# Mutating a minibinder against the phosphocarrier protein HPr

The target, an HPr family phosphocarrier protein from Alphaproteobacteria: MVLKCDLEIINEKGLHARASAKFVEIVEQHDSEVEVSFDGLTVAGDSIMGLLTLAASMGSIISLEIFGDDAKELKLALETLVAEKFYEES

The starting binder, 65 residues long: DALARRIRREFRRINRRANRAVYRLEGRFDPDDDEDPEFTRRRRAIDRRWQRAQAAAVRRLVRAQ

Modelled complex:
Amino acid sequence: MVLKCDLEIINEKGLHARASAKFVEIVEQHDSEVEVSFDGLTVAGDSIMGLLTLAASMGSIISLEIFGDDAKELKLALETLVAEKFYEES
Amino acid sequence: DALARRIRREFRRINRRANRAVYRLEGRFDPDDDEDPEFTRRRRAIDRRWQRAQAAAVRRLVRAQ
């Protein structure tokens, strides 16, 4: 099953090292794979270094493709993480 | 494509190793101070190793064809 969604980055620091690490931690807890795209570049959602390469700042729209056995649960978890600003105060 | 699948599998291994290095680095520095020069220097070193590992894996797997 393949799920697609777009997420807007709303934390001030964007997809920086700590945010990317939190994203990858969630991906590592699931049995699904994620591809993340921004500005014509696609990276693996299980790679902190890959996510940092996107340079997705506040206001960026990243596109996810999620596939695997628990893709619905992973999608919800990632949507929540991003909507909560990666649990950063700003 | 069998080559593409092998490259993806190898990249997952390389990604996991780089992730572990970043997690260890974050435990040594204030996670909210992204501008610490030593943190930046060490993170960039992880990035260079990660990029070189990916390039080397691609070269190895293509040559094996």

The target site comprises helical Ala17, Arg18, Ala21, Val24, Glu25, Glu28, Ile48, Met49, Gly50 and Leu52, strand residues Glu33 and Ala44, and loop residues Lys13, His16, Asp46 and Ser47. The binder presents two helices and their connecting loop. All structures and outcomes here are computed predictions, untested by experiment.

Every mutation is made in the binder, on the running best, which is initially the starting design.

## p.Glu26Ala

Problem: Binder Glu26, in helix 1, grazes target Ala17, Arg18 and Ala21. If we introduce p.Glu26Ala, should we expect improvement?

Solution: No, expect no meaningful change. Alanine makes no steady contact, and binder Asp34 loses its salt bridge to target Lys13. The glutamate apparently contributes little. The starting design stays.

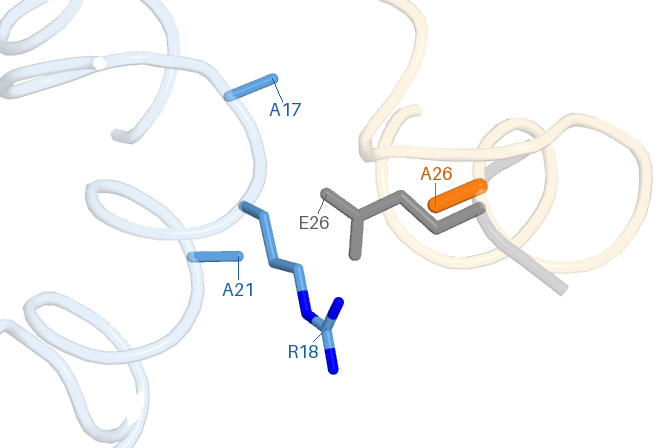
The p.Glu26Ala mutation beside target Ala17, Arg18 and Ala21, with the old side chain gray, the new one orange and target residues blue. Dashes in these pictures mark polar contacts in a single prediction; some don't hold up in repeat predictions, and the text doesn't count them.

## p.Asn15Phe

Problem: Binder Asn15, in helix 1, hydrogen-bonds to target Asp46 and rests against Ser47. Is p.Asn15Phe predicted to bind more tightly than the running best?

Solution: No, far less tightly, and the model cannot place it reliably. Phenylalanine cannot supply the amide's hydrogen bond, which may contribute.

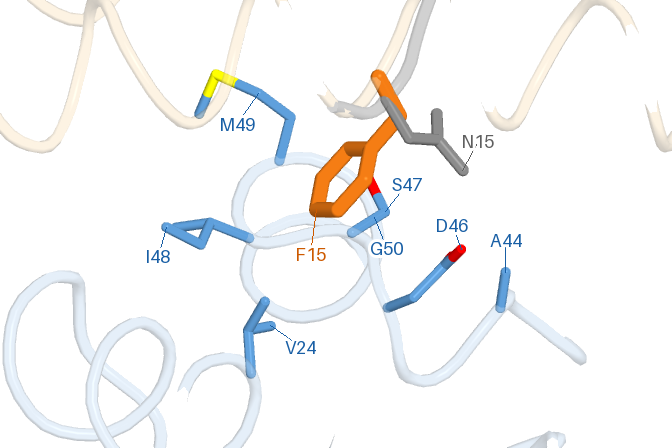
The p.Asn15Phe variant overlaid on the earlier pose, near target Ala44, Asp46 and Ser47.

## p.Asn19Tyr

Problem: Binder Asn19, in helix 1, hydrogen-bonds to target Glu28 and the backbone of Asp46 and Ile48, and leans on Ile48. Does p.Asn19Tyr compromise predicted binding?

Solution: Yes, severely, leaving no dependable pose. A long aromatic side chain probably cannot reproduce the compact amide's hydrogen bonds.

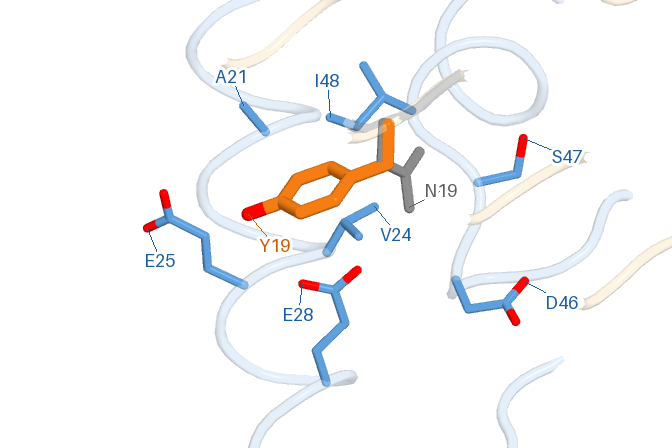
The p.Asn19Tyr variant overlaid on the earlier pose, near target Glu28, Asp46 and Ile48.

## p.Asn19Val

Problem: Valine is closer in size to binder Asn19, which links target Glu28, Asp46 and Ile48. Is p.Asn19Val a stronger binder in the model?

Solution: No, it is much weaker, with an uncertain placement. Bulk alone seems not to be the issue, since valine is small but lacks polar groups.

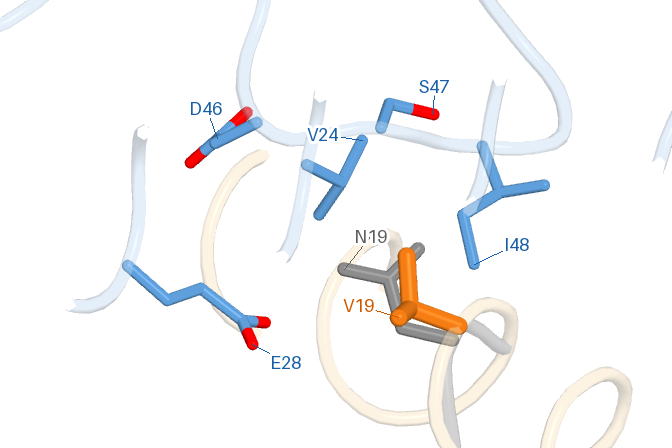
The p.Asn19Val variant overlaid on the earlier pose, near target Glu28, Asp46 and Ile48.

## p.Asn15Tyr

Problem: Binder Asn15 contacts target Asp46 and Ser47. How does predicted binding shift, if at all, with p.Asn15Tyr, whose ring carries a hydroxyl?

Solution: It shifts sharply downward. Tyrosine lies against target Ala44, Asp46 and Ser47 without the hydrogen bond. In this design, added packing seems a poor substitute.

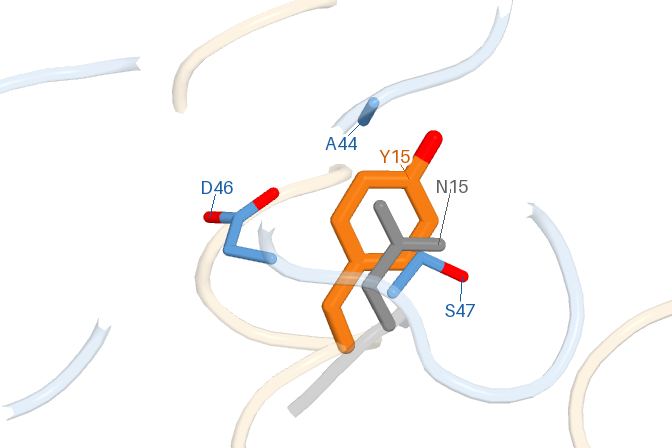
The p.Asn15Tyr mutation beside target Ala44, Asp46 and Ser47.

## p.Asn19Met

Problem: Binder Asn19 hydrogen-bonds to target Glu28 and nearby backbone. If we introduce a flexible side chain with p.Asn19Met, should we expect improvement?

Solution: No, expect a steep decline, with no trustworthy pose. Aromatic, branched and flexible replacements all fare badly, suggesting that the amide itself matters.

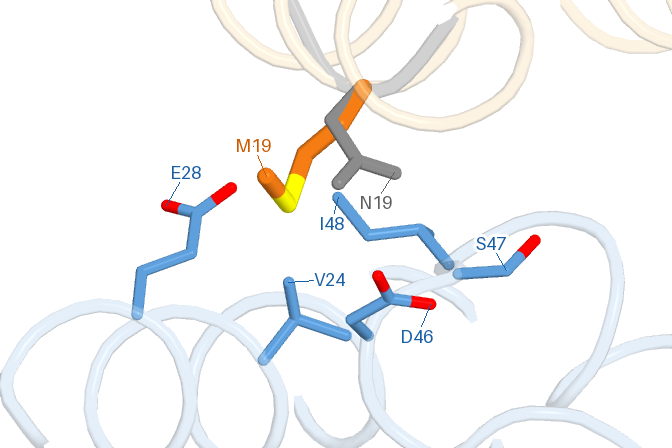
The p.Asn19Met variant overlaid on the earlier pose, near target Glu28, Asp46 and Ile48.

## p.Arg12Tyr + p.Arg20Tyr + p.Asp47Val

Problem: In binder helix 1, Arg12 and Arg20 form salt bridges with target Glu33 and Glu28, respectively. Binder Asp47, in helix 2, touches target Met49. Is p.Arg12Tyr + p.Arg20Tyr + p.Asp47Val predicted to bind more tightly?

Solution: No, far less tightly, and its position is unresolved. Removing positive charge opposite acidic residues may hurt, but no single mutation can be blamed. The starting design remains the running best.

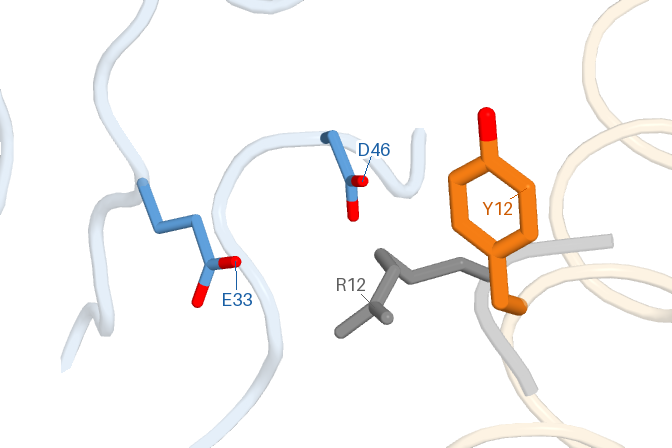
The p.Arg12Tyr mutation with target Glu33 and Asp46.

## p.Pro31Ala

Problem: Binder Pro31, in the loop, rests against target Arg18. Does p.Pro31Ala compromise predicted binding?

Solution: It doesn't; it greatly strengthens it. The backbone of Ala31 hydrogen-bonds to target Arg18. Binder Glu26 gains a hydrogen bond to that arginine's backbone, and binder Asp32 gains one to target His16. Removing proline's constraining ring probably lets the loop settle. This becomes the running best.

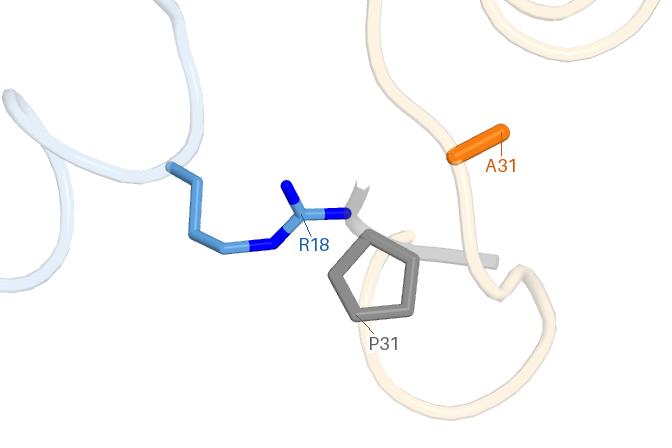
The p.Pro31Ala mutation beside target Arg18.

## p.Arg43Leu

Problem: Binder Arg43, in helix 2, lies against target Met49 and Leu52. Is p.Arg43Leu a stronger binder in the model?

Solution: Yes, stronger. Leucine packs against target Leu52, plausibly suiting this nonpolar patch better than a charged residue. Binder Glu26 trades its hydrogen bond to target Arg18 for packing, and binder Asp32 loses a salt bridge to that arginine. Leu43 joins Ala31 in the running best.

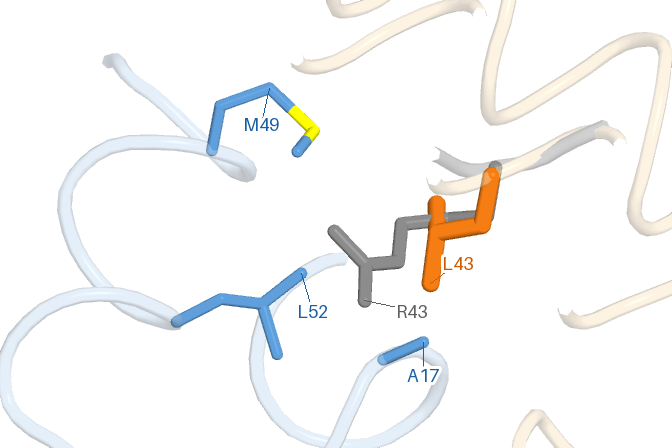
The p.Arg43Leu mutation beside target Ala17, Met49 and Leu52.

## p.Ala31Gly

Problem: The backbone of binder Ala31 hydrogen-bonds to target Arg18. How does predicted binding shift, if at all, with p.Ala31Gly?

Solution: It doesn't shift appreciably, although glycine only brushes target Arg18. The earlier gain may therefore owe more to losing proline than to adding a methyl group. The running best keeps Ala31.

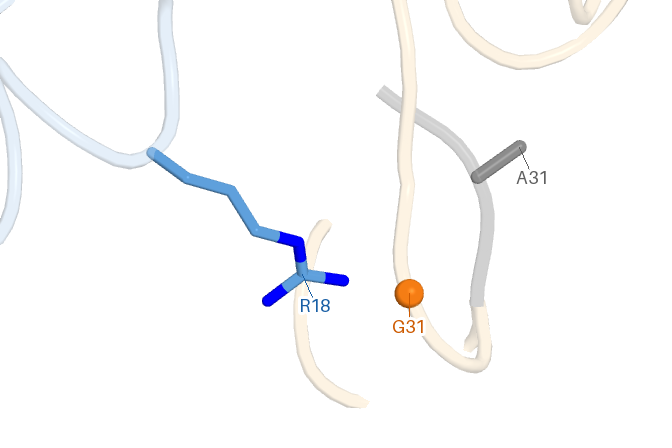
The p.Ala31Gly mutation near target Arg18, with the old binder overlaid on the new pose.

## p.Glu26Leu + p.Ala31Gly + p.Asp33Pro

Problem: Binder Glu26 packs against target Arg18, and binder Ala31 hydrogen-bonds to it. Asp33, in the binder's loop, skims target His16 and Ala17. Should we expect p.Glu26Leu + p.Ala31Gly + p.Asp33Pro to improve the binder?

Solution: Yes, improvement is expected. Leu26 covers target Ala17 and Arg18, the backbones of Leu26 and Gly31 hydrogen-bond to Arg18, and Pro33 grazes it. Binder Asp32 gains packing against target Lys13, while binder Asp34 packs against and hydrogen-bonds to target His16. Nonpolar contact and a reshaped loop may both help, though this variant cannot separate them. All three mutations enter the running best.

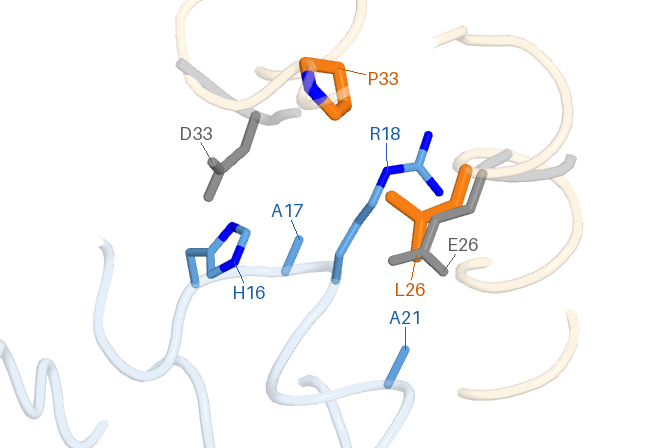
The p.Glu26Leu and p.Asp33Pro mutations beside target His16, Ala17, Arg18 and Ala21.

## p.Asp47Arg

Problem: Binder Asp47 rests against target Met49. Is the charge reversal p.Asp47Arg predicted to bind more tightly than the running best?

Solution: No, about as tightly. Arginine touches the same uncharged methionine, so the sign of the charge seems unimportant. Asp47 stays.

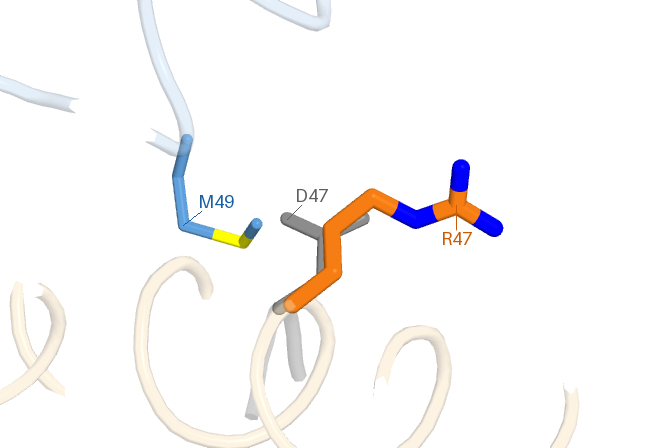
The p.Asp47Arg mutation beside target Met49.

## p.Val22Met + p.Phe29Asp + p.Asp34His

Problem: Binder Val22, in helix 1, touches target Ile48. In the binder's loop, Phe29 hydrogen-bonds through its backbone to target Arg18, and Asp34 packs against and hydrogen-bonds to target His16. Does p.Val22Met + p.Phe29Asp + p.Asp34His compromise predicted binding?

Solution: Yes, it does. Met22 reaches target Ile48 and Met49, and Asp29 keeps the backbone bond, but His34 hardly meets target His16. Binder Phe39 and Leu43 lose contact with target Ala17 and Leu52, respectively. These losses may explain the decline, though the responsible mutation is unknown. None is kept.

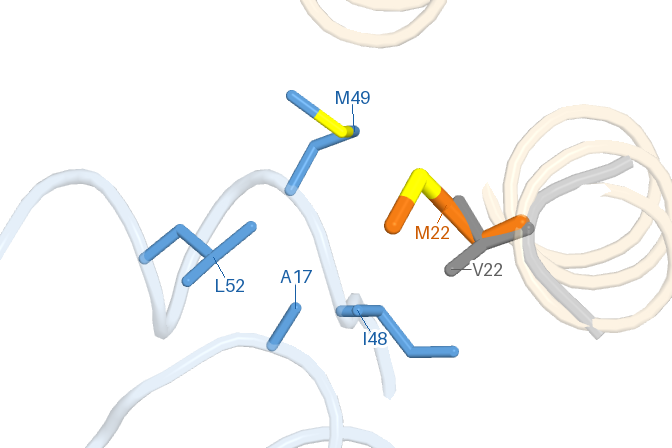
The p.Val22Met mutation beside target Ala17, Ile48, Met49 and Leu52.

## p.Asn15Tyr + p.Leu43Val + p.Trp50Asp

Problem: Binder Asn15 contacts target Asp46 and Ser47. In binder helix 2, Leu43 now touches target Met49 and Leu52, and Trp50 covers target Met49 and Gly50. Is p.Asn15Tyr + p.Leu43Val + p.Trp50Asp a stronger binder in the model?

Solution: No, it binds about as well. Tyr15 meets target Ala44, Asp46 and Ser47, Val43 touches Met49, and Asp50 only skims Met49. Binder Arg8 gains a salt bridge to target Glu33. The contacts don't clearly explain this tolerance, but the cost of Tyr15 evidently depends on context. The running best is unchanged.

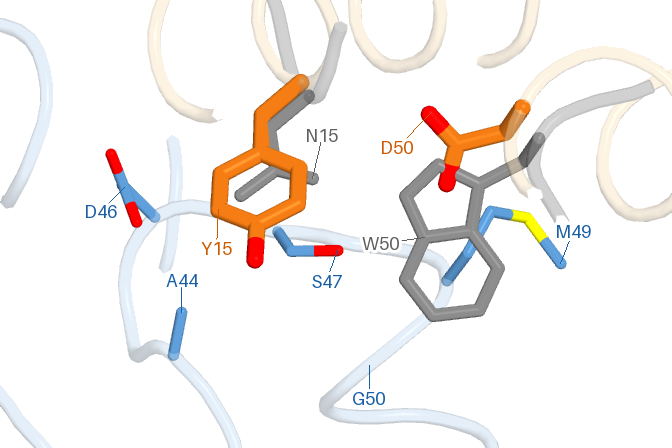
The p.Asn15Tyr and p.Trp50Asp mutations beside target Ala44, Asp46, Ser47, Met49 and Gly50.

## p.Leu26Ala

Problem: Binder Leu26 packs against target Ala17 and Arg18 and hydrogen-bonds to Arg18 through its backbone. How does predicted binding shift, if at all, with p.Leu26Ala?

Solution: It shifts downward. Alanine keeps the hydrogen bond but loses the packing, although binder Pro33 settles against target Arg18. This points to a real contribution from leucine's nonpolar bulk. Leu26 stays.

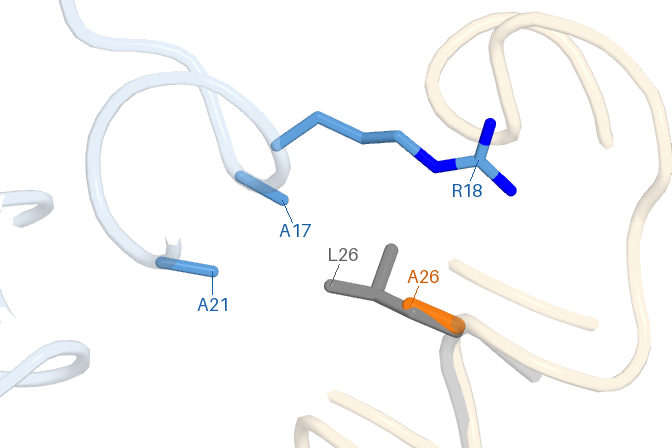
The p.Leu26Ala mutation beside target Ala17, Arg18 and Ala21.

## p.Arg12Phe

Problem: Binder Arg12 forms a salt bridge with target Glu33. If we introduce p.Arg12Phe, should we expect improvement?

Solution: No, expect no meaningful change. Phenylalanine just brushes target Asp46, so the salt bridge appears dispensable in this design. Arg12 stays.

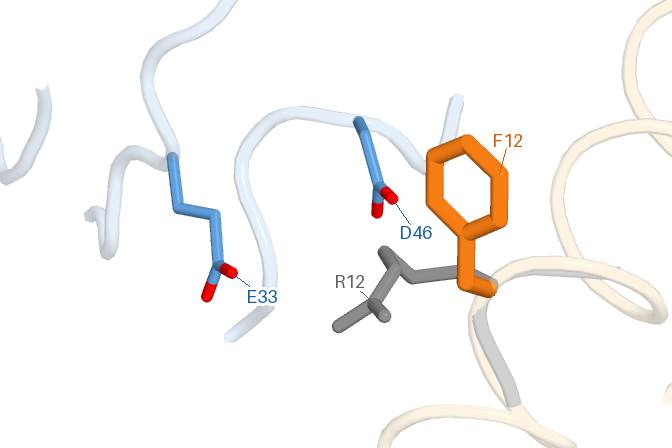
The p.Arg12Phe mutation with target Glu33 and Asp46.

## p.Tyr23Arg

Problem: Binder Tyr23, in helix 1, packs against target Ala21 and Ile48 and hydrogen-bonds to Glu28. Is p.Tyr23Arg predicted to bind more tightly?

Solution: No, about as tightly. Arginine forms a salt bridge with target Glu28, and binder Val22 gains contact with target Met49, perhaps offsetting the lost ring. Tyr23 stays.

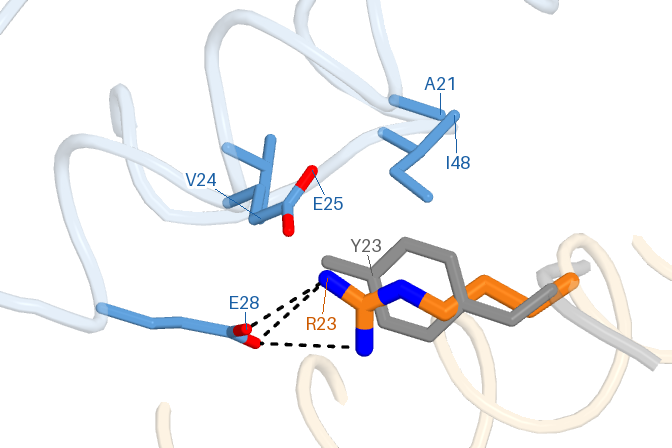
The p.Tyr23Arg mutation beside target Ala21, Glu28 and Ile48.

## p.Ala18Ser + p.Leu26Asp + p.Ile46Trp

Problem: Binder Ala18, in helix 1, grazes target Met49, and binder Ile46, in helix 2, packs against it. Binder Leu26 covers target Ala17 and Arg18. Does p.Ala18Ser + p.Leu26Asp + p.Ile46Trp compromise predicted binding?

Solution: Yes, severely. Ser18 still grazes target Met49, and Trp46 packs against it. Asp26 touches target Arg18 and forms a salt bridge, but loses Ala17 and the backbone hydrogen bond. Binder Asp47 leaves target Met49, while binder Val22, Pro33 and Asp34 gain contacts. Losing leucine probably contributes, as p.Leu26Ala suggests, but the other mutations may too. None is kept.

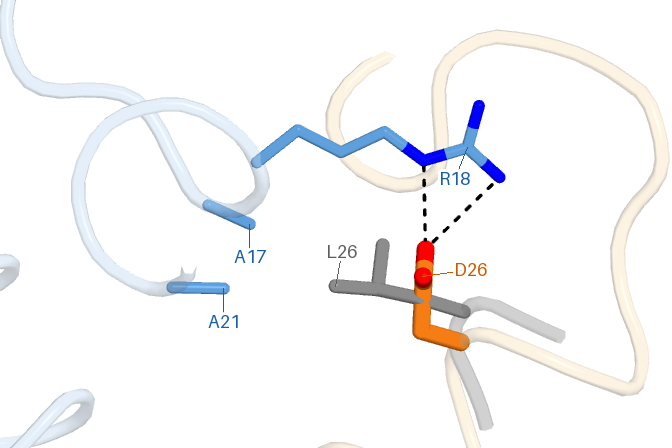
The p.Leu26Asp mutation beside target Ala17, Arg18 and Ala21.

## What this target wants from a binder

The best design overall carries p.Glu26Leu + p.Pro31Gly + p.Asp33Pro + p.Arg43Leu. It is predicted to bind far better than the start, with a confidently modelled interface.

Its sequence: DALARRIRREFRRINRRANRAVYRLLGRFDGDPDEDPEFTRRLRAIDRRWQRAQAAAVRRLVRAQ

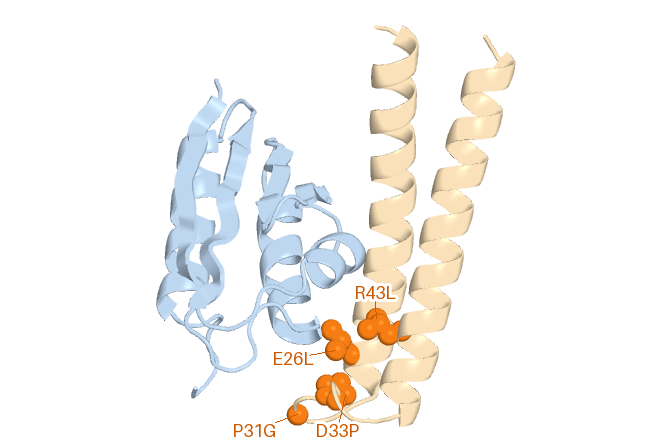
The final complex, with the target pale blue, the binder pale orange and side chains that differ from the start as orange spheres.

In helix 1, the predictions favor Asn19, whose amide links target Glu28 to the backbone of Asp46 and Ile48. Asn15 is the safer choice opposite target Asp46, although tyrosine is tolerated in one combination. Binder position 26 benefits from leucine's nonpolar bulk against target Ala17 and Arg18.

In the loop, they favor alanine or glycine at binder position 31, with backbone available to target Arg18 and binder Asp32 and Asp34 near target Lys13 and His16. In helix 2, they favor Leu43 over arginine against target Met49 and Leu52. Binder Phe39, Ile46 and Trp50 add packing, but their individual value is untested. Binder positions 12, 23 and 47 each accept a quite different side chain.

The predictions argue against replacing Asn19, restoring Pro31 or trimming Leu26, and against assuming that a new salt bridge makes a better design.